# An antibody Fv against an FF domain-containing protein

The target is an FF domain-containing protein from Clupeocephala, possibly just one domain of it. Nothing here has been assayed: the structures and all effects on binding are a model's predictions.

Target: MKEEHKEKQSKLLQAKDQYRKLLEESKITSRSTFKEFCDKYGRDQRFKQVLKKNDQEHFFNQFINVLKKRDKENRMRLRKMR

Starting design: VH: QVQLQQSGADLVRPGASVKLSCTASGFPLTNSYIHWVKQRPEQGLEWIGRIDAGDGDTKYAPKFQDKATLTADTSSNTAYLQLSSLTSEDTAVYYCGRGLFLYSWGQGTTLTVSS VL: DIVMTQSQKLMSTSVGDRVSITCKASQIVLQLVAWYQQKPGQSPKPLIYLASLRTTGVPDRFTGSGSGTDFTLTINNVQSDDLADYFCLQGLSLPGTFGAGTKLELK

Predicted starting complex, target first:
């Protein structure tokens, strides 16, 4: 019971790490949609091994938030340079 | 397993142009951004630019805007860096790299510009 | 351009030591920092991305930390195979910019 729970957590963490690497290798932007990502990269094994669609979308949205913060910081920097 | 294979070392004269290649294996070139980086012993690593092979979109560092041209050929799965009007300052090792944050690097191409 | 400063050009260490290599950005770069290892005659090998996430195959003794402007690569239990140059890169804005590097050598 505790052993089975640890094993499930470890597999999910491993799958999340592989999914993040797929996101890092891809050509996504802060404006990319989950549907666009699925259409181009959904056949990748690292995408498929995240079994729940809600987890697939959640991990994608976490990465999109990183890109949105990047874009916001860049807009503030460019305004200061003027 | 080498994912990015670069062309061999080249020796060229000042004023010439050169075209360096970077061939992807194990993935379609159109799946990632391809970056180019220049390395000189005393000046370190400098980002040149990146290309999206799918639509040909490029971004360049300002200092390389008039020096470098990035192209790609999806049929051969190869990205190219063209350097024009070569001078001794262009003597360097040139790397291609893959992804948003350069997660894979080619082996590098040594370019020597000499009279 | 964002300047990435590695204040130590050379660090001498012994096998089994803990070393920390620092990188300071000239402005906020969030957590958008990567670390690379490079040995003579080789291309850079990615170690860390997003300040703290190890790339595939990098041993647990490499850890990254920091956000904003101050970043650290820590090597626990240094091995002889870890003797190399180490560079940081900011990924906030183009052009991406690298630190000048820190060489790790044996005493």
């Amino acid at each position: 019971m505790k052993e089975e729970h640890k094993e499930k957590q470890s597999k999910l963490l491993q799958a999340k790490d592989q999914y993040r690497k797929l996101l890092e290798e891809s050509k996504i932007t802060s404006r990319s949609t989950f549907k666009e990502f699925c259409d181009k990269y959904g056949r990748d094994q690292r995408f498929k091994q995240v079994l729940k669609k809600n987890d697939q979308e959640h991990f994608f949205n976490q990465f999109i938030n990183v890109l949105k913060k990047r874009d916001k910081e860049n807009r503030m920097r460019l305004r200061k340079m003027r | 397993q080498v994912q990015l294979q670069q062309s061999g070392a080249d020796l060229v004269r000042p004023g010439a142009s050169v075209k360096l290649s970077c061939t992807a294996s194990g993935f379609p070139l159109t799946n990632s951004y391809i970056h180019w980086v220049k390395q000189r012993p005393e000046q370190g690593l400098e980002w040149i630019g990146r290309i999206d092979a799918g639509d040909g979109d490029t971004k360049y560092a300002p200092k390389f805007q008039d020096k470098a041209t990035l192209t790609a050929d999806t049929s051969s799965n190869t990205a190219y860096l063209q350097l024009s009007s070569l001078t001794s300052e262009d003597t360097a090792v040139y790397y291609c790299g893959r992804g948003l944050f350069l997660y894979s690097w080619g082996q590098g191409t040594t370019l020597t510009v000499s009279s | 351009d964002i300047v990435m400063t590695q204040s130590q050009k050379l660090m001498s260490t012994s096998v089994g030591d803990r070393v920390s290599i620092t990188c300071k950005a000239s402005q906020i770069v969030l957590q958008l920092v990567a670390w690379y290892q490079q040995k003579p005659g080789q291309s850079p090998k990615p170690l860390i991305y997003l300040a703290s996430l190890r790339t595939t195959g990098v041993p647990d003794r490499f850890t990254g930390s920091g956000s904003g402007t101050d970043f650290t690569l820590t090597i626990n239990n240094v091995q002889s195979d870890d003797l190399a140059d180490y560079f940081c890169l900011q990924g906030l804005s183009l052009p991406g910019t690298f630190g000048a590097g820190t060489k790790l050598e044996l005493k």

Numbering is sequential along each chain. Binder residues are labelled heavy or light; unlabelled residues belong to the target.

The starting heavy chain sits where a target helix runs into a loop. Heavy L100 makes a backbone-to-backbone hydrogen bond with E24 and lies against F63, heavy R98 forms a salt bridge with E25, and heavy D52 pairs with K27. Nearby, heavy N31 rests on Y41. The light chain covers the helical stretch from K69 to R77 with CDR-L1 and CDR-L3, and also reaches R20 and E24.

Each variant is built on, and compared with, the best design so far, called the reference.

## 1. Light R54→E and light L94→I

With light R54→E and light L94→I, predicted affinity holds steady. Neither position, in CDR-L2 and CDR-L3 respectively, keeps a stable contact with the target before or after, which probably explains why even a charge reversal goes unnoticed. Neither change is kept.

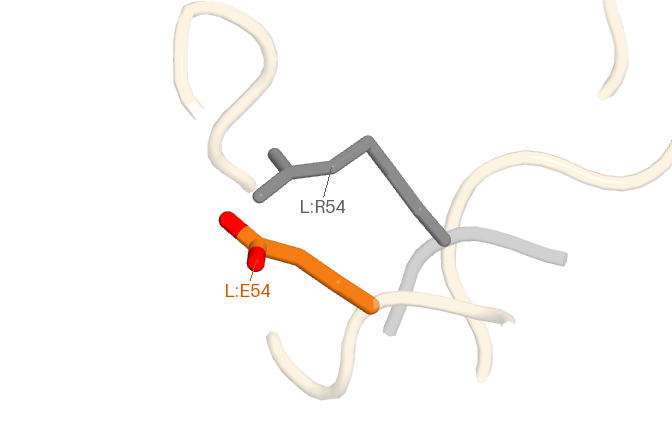
Light R54→E, with no target residue near enough to draw; close-ups show the old side chain in gray, the new in orange and target residues in blue. Dashes in these pictures mark polar contacts in a single prediction; some don't hold up in repeat predictions, and the text doesn't count them.

## 2. Heavy G99→Y and heavy L100→F

The short version for heavy G99→Y with heavy L100→F: much worse predicted binding. In CDR-H3, the glycine only grazes E24 and E25, whereas tyrosine lies against both and K21, hydrogen-bonding to E25. Phenylalanine stays on E24 but trades F63 for R70.

The light chain gains hydrogen bonds to D17, but heavy N31 loses Y41 and light L30 loses E73. The added bulk may disturb how the Fv sits, and the reference stands.

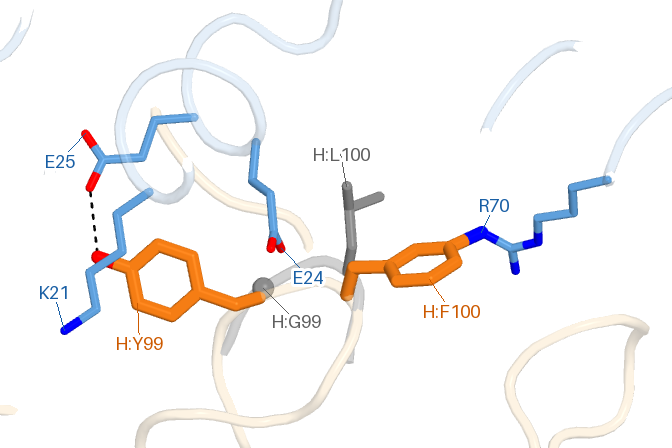
Heavy G99→Y and heavy L100→F with K21, E24, E25 and R70, the old binder overlaid on the new pose.

## 3. Heavy G99→H

Per the model, binding after heavy G99→H drops sharply. Glycine's glancing contact with E24 and E25 gives way to a complex that cannot be placed reliably. Together with the tyrosine variant, this suggests there is little room for a ring here. Glycine stays.

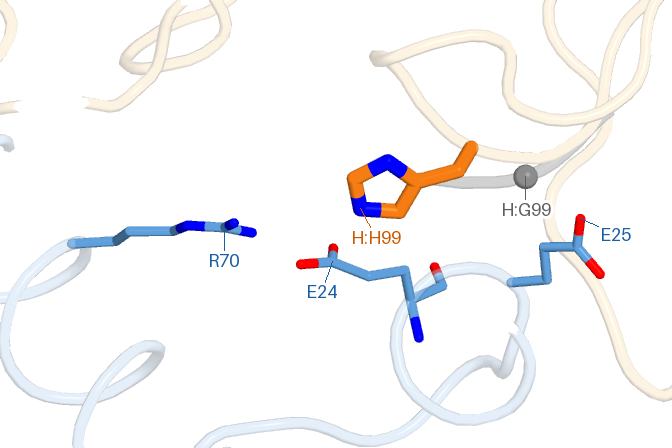
Heavy G99→H with E24, E25 and R70.

## 4. Heavy R98→Y and light L92→E

Heavy R98→Y and light L92→E modify the binder, and its predicted affinity falls steeply. No dependable pose emerges, so only the old contacts can guide us. Tyrosine cannot reproduce arginine's salt bridge to E25, and glutamate brings negative charge to where leucine lies against R70 and the acidic E73. Either could be responsible, and both are dropped.

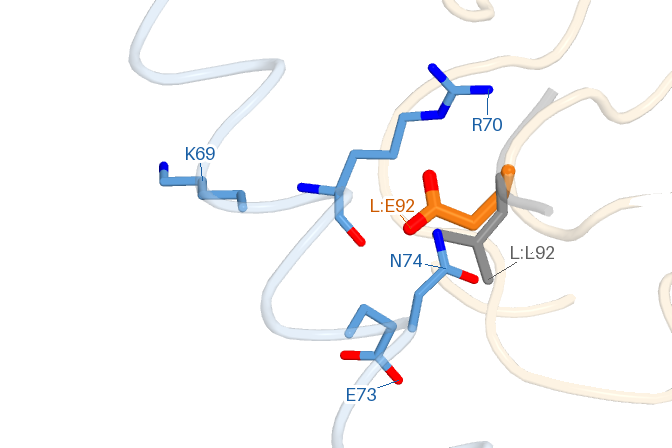
Light L92→E with K69, R70, E73 and N74, the variant overlaid on the earlier pose.

## 5. Light L30→W and light L92→I

For light L30→W with light L92→I, much weaker binding is expected. In the reference, these leucines cover K69, R70 and E73 between them; the variant has no trustworthy placement. A large indole or a β-branched side chain may fit this helical surface poorly, but their effects cannot be separated. Both leucines remain.

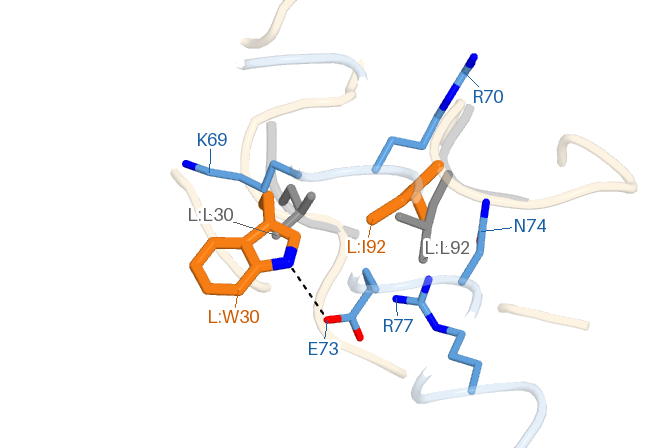
Light L30→W and light L92→I with K69, R70, E73, N74 and R77.

## 6. Heavy G54→E

Modelled binding after heavy G54→E moves upward. This CDR-H2 glycine scarcely reaches K27, while glutamate forms salt bridges with K27 and K40. A carboxylate suits these lysines, complementing heavy D52, and that probably explains the gain. Heavy F101 also picks up contact with F63. This variant becomes the reference.

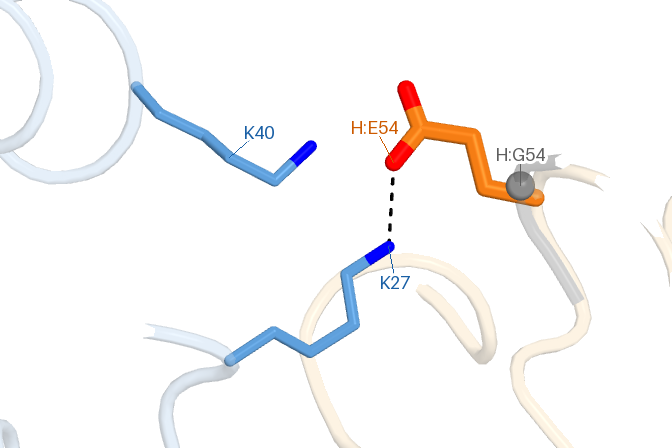
Heavy G54→E with K27 and K40.

## 7. Heavy N31→T

With heavy N31→T, computed affinity falls. Threonine preserves this CDR-H1 position's backbone hydrogen bond and packing with Y41, so the local contacts do not explain the loss. Farther away, heavy L100 loses its packing against E24 and F63, and heavy F101 leaves F63, while the light chain gains contacts with Q18 and E73. The cost may be indirect. Asparagine is retained.

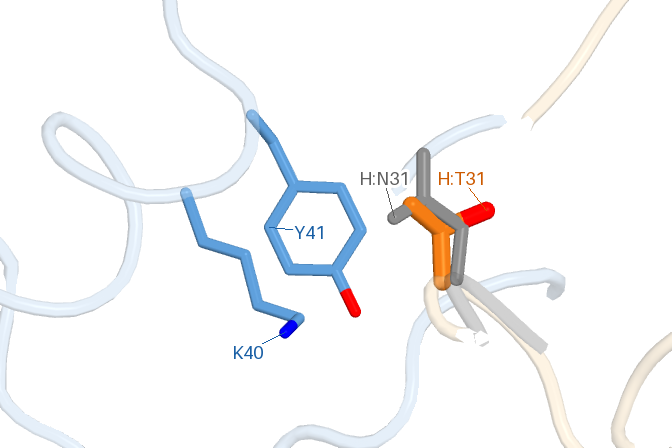
Heavy N31→T with K40 and Y41.

## 8. Light L92→Y

The prediction for light L92→Y: far worse binding. Leucine rests against R70 and E73, with its backbone hydrogen-bonded to N74. Tyrosine still engages R70 and N74 but gives up E73, and neighboring light S93 loses its hydrogen bond to R77. The ring seems a poorer match for the helix, and it is not kept.

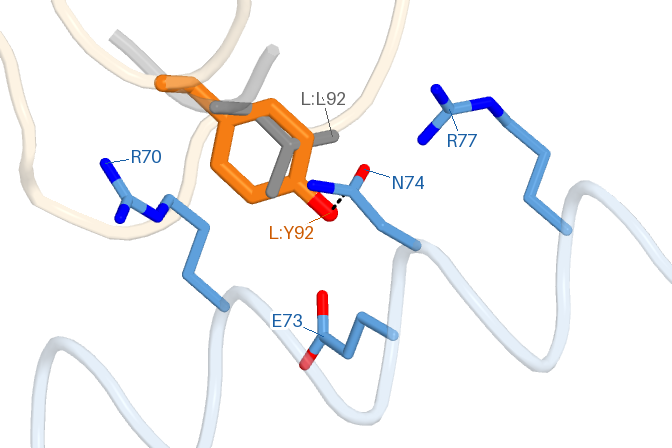
Light L92→Y with R70, E73, N74 and R77.

## 9. Heavy N31→Y and light L92→D

The model puts binding after heavy N31→Y and light L92→D far below the reference. Tyrosine retains the Y41 contacts and extends to L22 and D44. Aspartate, however, holds none of leucine's contacts with R70, E73 and N74, and light S93 again lets go of R77. Those losses point toward the light chain, though neither change is tested alone. Both are discarded.

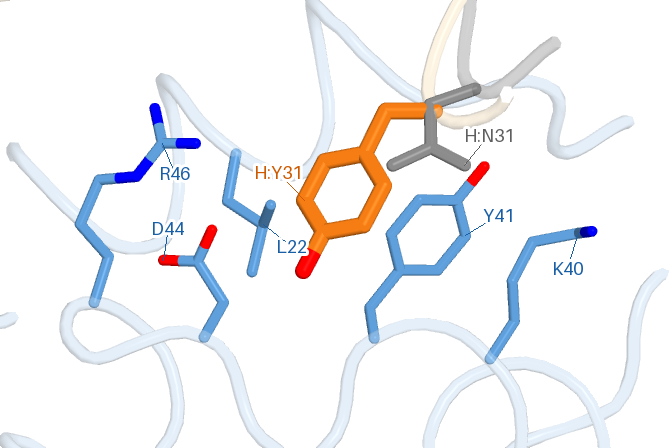
Heavy N31→Y with L22, K40, Y41, D44 and R46.

## 10. Light L32→F

The binder takes light L32→F, and its predicted affinity stays about level. In CDR-L1, phenylalanine keeps leucine's contact with R70 and adds V66, while heavy F101 comes away from F63. The ring appears to fit without net benefit, so the reference is unchanged.

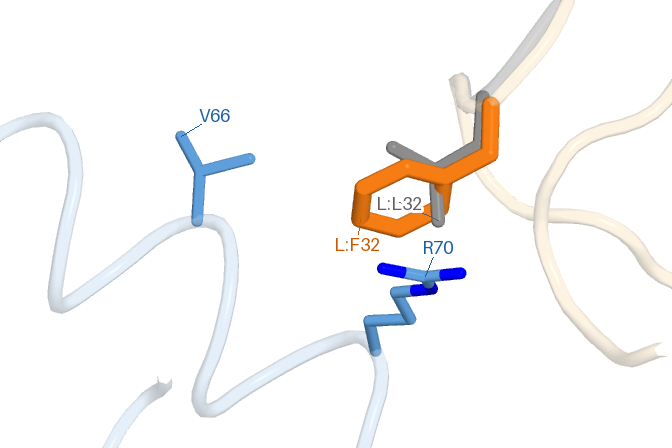
Light L32→F with V66 and R70.

## 11. Heavy L100→Q and light L32→F

In short, heavy L100→Q with light L32→F is predicted to improve binding. Glutamine preserves leucine's backbone bond to E24 and its packing against E24 and F63, then adds hydrogen bonds to the backbone of S26 and I28. Phenylalanine again spans V66 and R70. Elsewhere, heavy Y33 gains a hydrogen bond to the K27 backbone, and heavy R98 no longer sits near the like-charged R46.

Because phenylalanine alone makes little difference, the gain probably comes from the glutamine amide meeting the loop's polar backbone, although the changes could cooperate. Both enter the new reference.

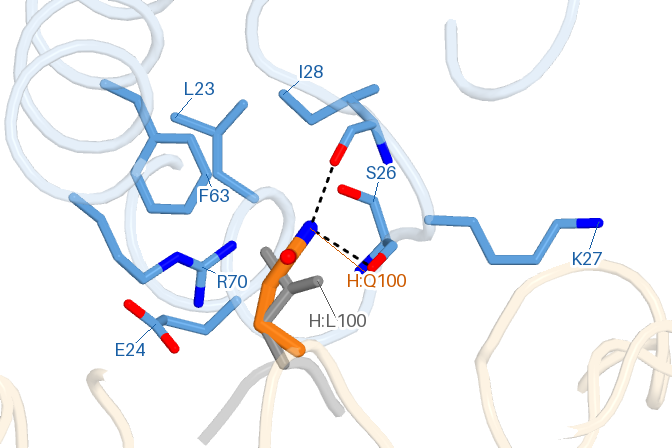
Heavy L100→Q with L23, E24, S26, K27, I28, F63 and R70.

## 12. Light G91→T

Per the model, binding after light G91→T moves neither up nor down. Glycine and threonine alike only brush R70 from CDR-L3, and light S93 loses its hydrogen bond to N74 at no evident cost. Threonine is not carried forward.

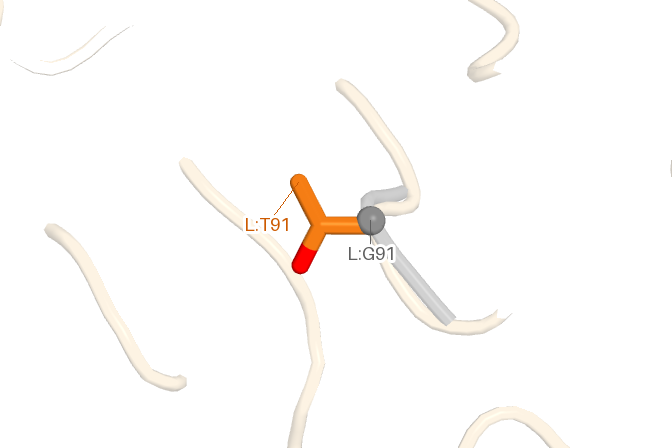
Light G91→T, with no target residue near enough to draw.

## 13. Heavy Y103→N and light F32→D

With heavy Y103→N and light F32→D, predicted affinity plunges. Tyrosine lies across K21, E24 and E25, whereas asparagine reaches only E24. Aspartate loses phenylalanine's hold on V66 and R70, forming no lasting pair with the arginine.

The pose shifts, and heavy Q100 loses its backbone bond and packing with E24. Stripping aromatic surface from both chains plausibly unseats the Fv, though each change's share is unknown. Both rings stay.

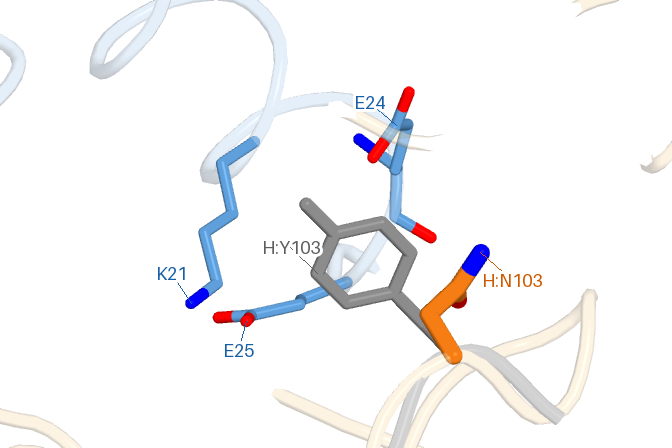
Heavy Y103→N with K21, E24 and E25.

## 14. Light Q31→E and light T55→N

For light Q31→E with light T55→N, essentially unchanged binding is expected. Glutamate replaces a marginal contact with V66 by a salt bridge to K69, while asparagine, like threonine, just skims K21. The new ion pair may only repay the cost of taking its charges out of water. Neither change is adopted.

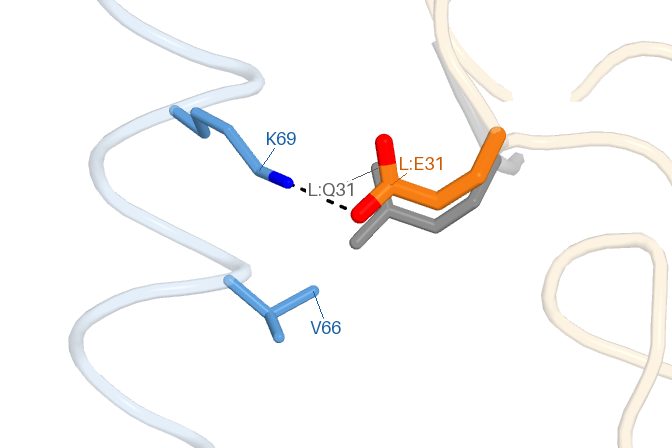
Light Q31→E with V66 and K69.

## 15. Light S93→A

Computed binding after light S93→A remains close to the reference. Serine hydrogen-bonds to N74 and R77, which alanine merely brushes, while light L92 gains packing against N74. Either serine's bonds contribute little or the new packing compensates. The reference keeps serine.

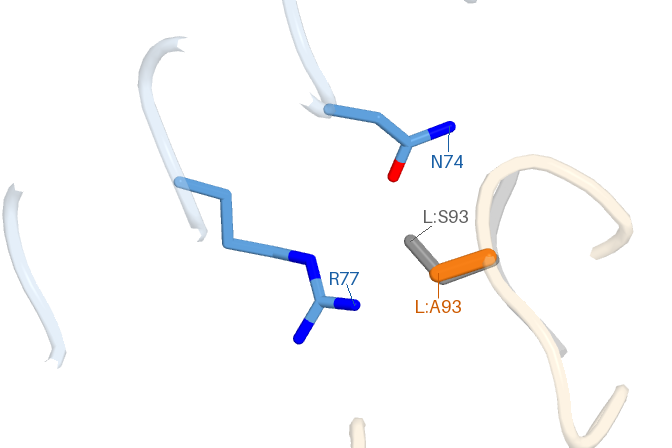
Light S93→A with N74 and R77.

## The final design and what the target favors

The best design is variant 11, carrying heavy G54→E, heavy L100→Q and light L32→F. It is predicted to bind far better than the start, with a confidently modelled interface.

Final design: VH: QVQLQQSGADLVRPGASVKLSCTASGFPLTNSYIHWVKQRPEQGLEWIGRIDAEDGDTKYAPKFQDKATLTADTSSNTAYLQLSSLTSEDTAVYYCGRGQFLYSWGQGTTLTVSS VL: DIVMTQSQKLMSTSVGDRVSITCKASQIVLQFVAWYQQKPGQSPKPLIYLASLRTTGVPDRFTGSGSGTDFTLTINNVQSDDLADYFCLQGLSLPGTFGAGTKLELK

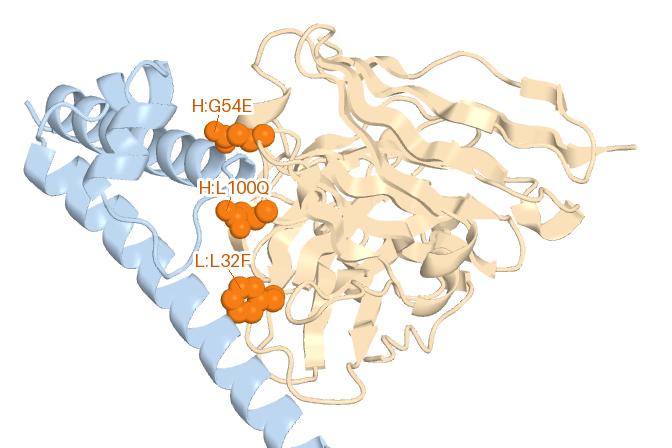
The whole final complex, with the target pale blue, the binder pale orange and side chains that differ from the start as orange spheres.

Around the target's loop, the predictions favor matched polar chemistry: acidic heavy D52 and heavy E54 facing the lysines, heavy R98 opposite E25, and heavy Q100 packing against F63 while bonding to the loop backbone. Beside Y41, heavy N31 is preferred to threonine.

Along the helices, they favor well-fitted packing from leucine at light 30 and light 92, leucine or phenylalanine at light 32, and tyrosine at heavy 103. The cases for heavy R98, heavy Y103 and light L30 rest on contacts and paired changes only.

They argue against a ring at heavy 99, against replacing light L92, and against swapping heavy Y103 and light F32 together for short polar residues. An added contact does not by itself improve predicted binding; the gains come where new polar interactions form around the K27 loop and the main existing contacts survive.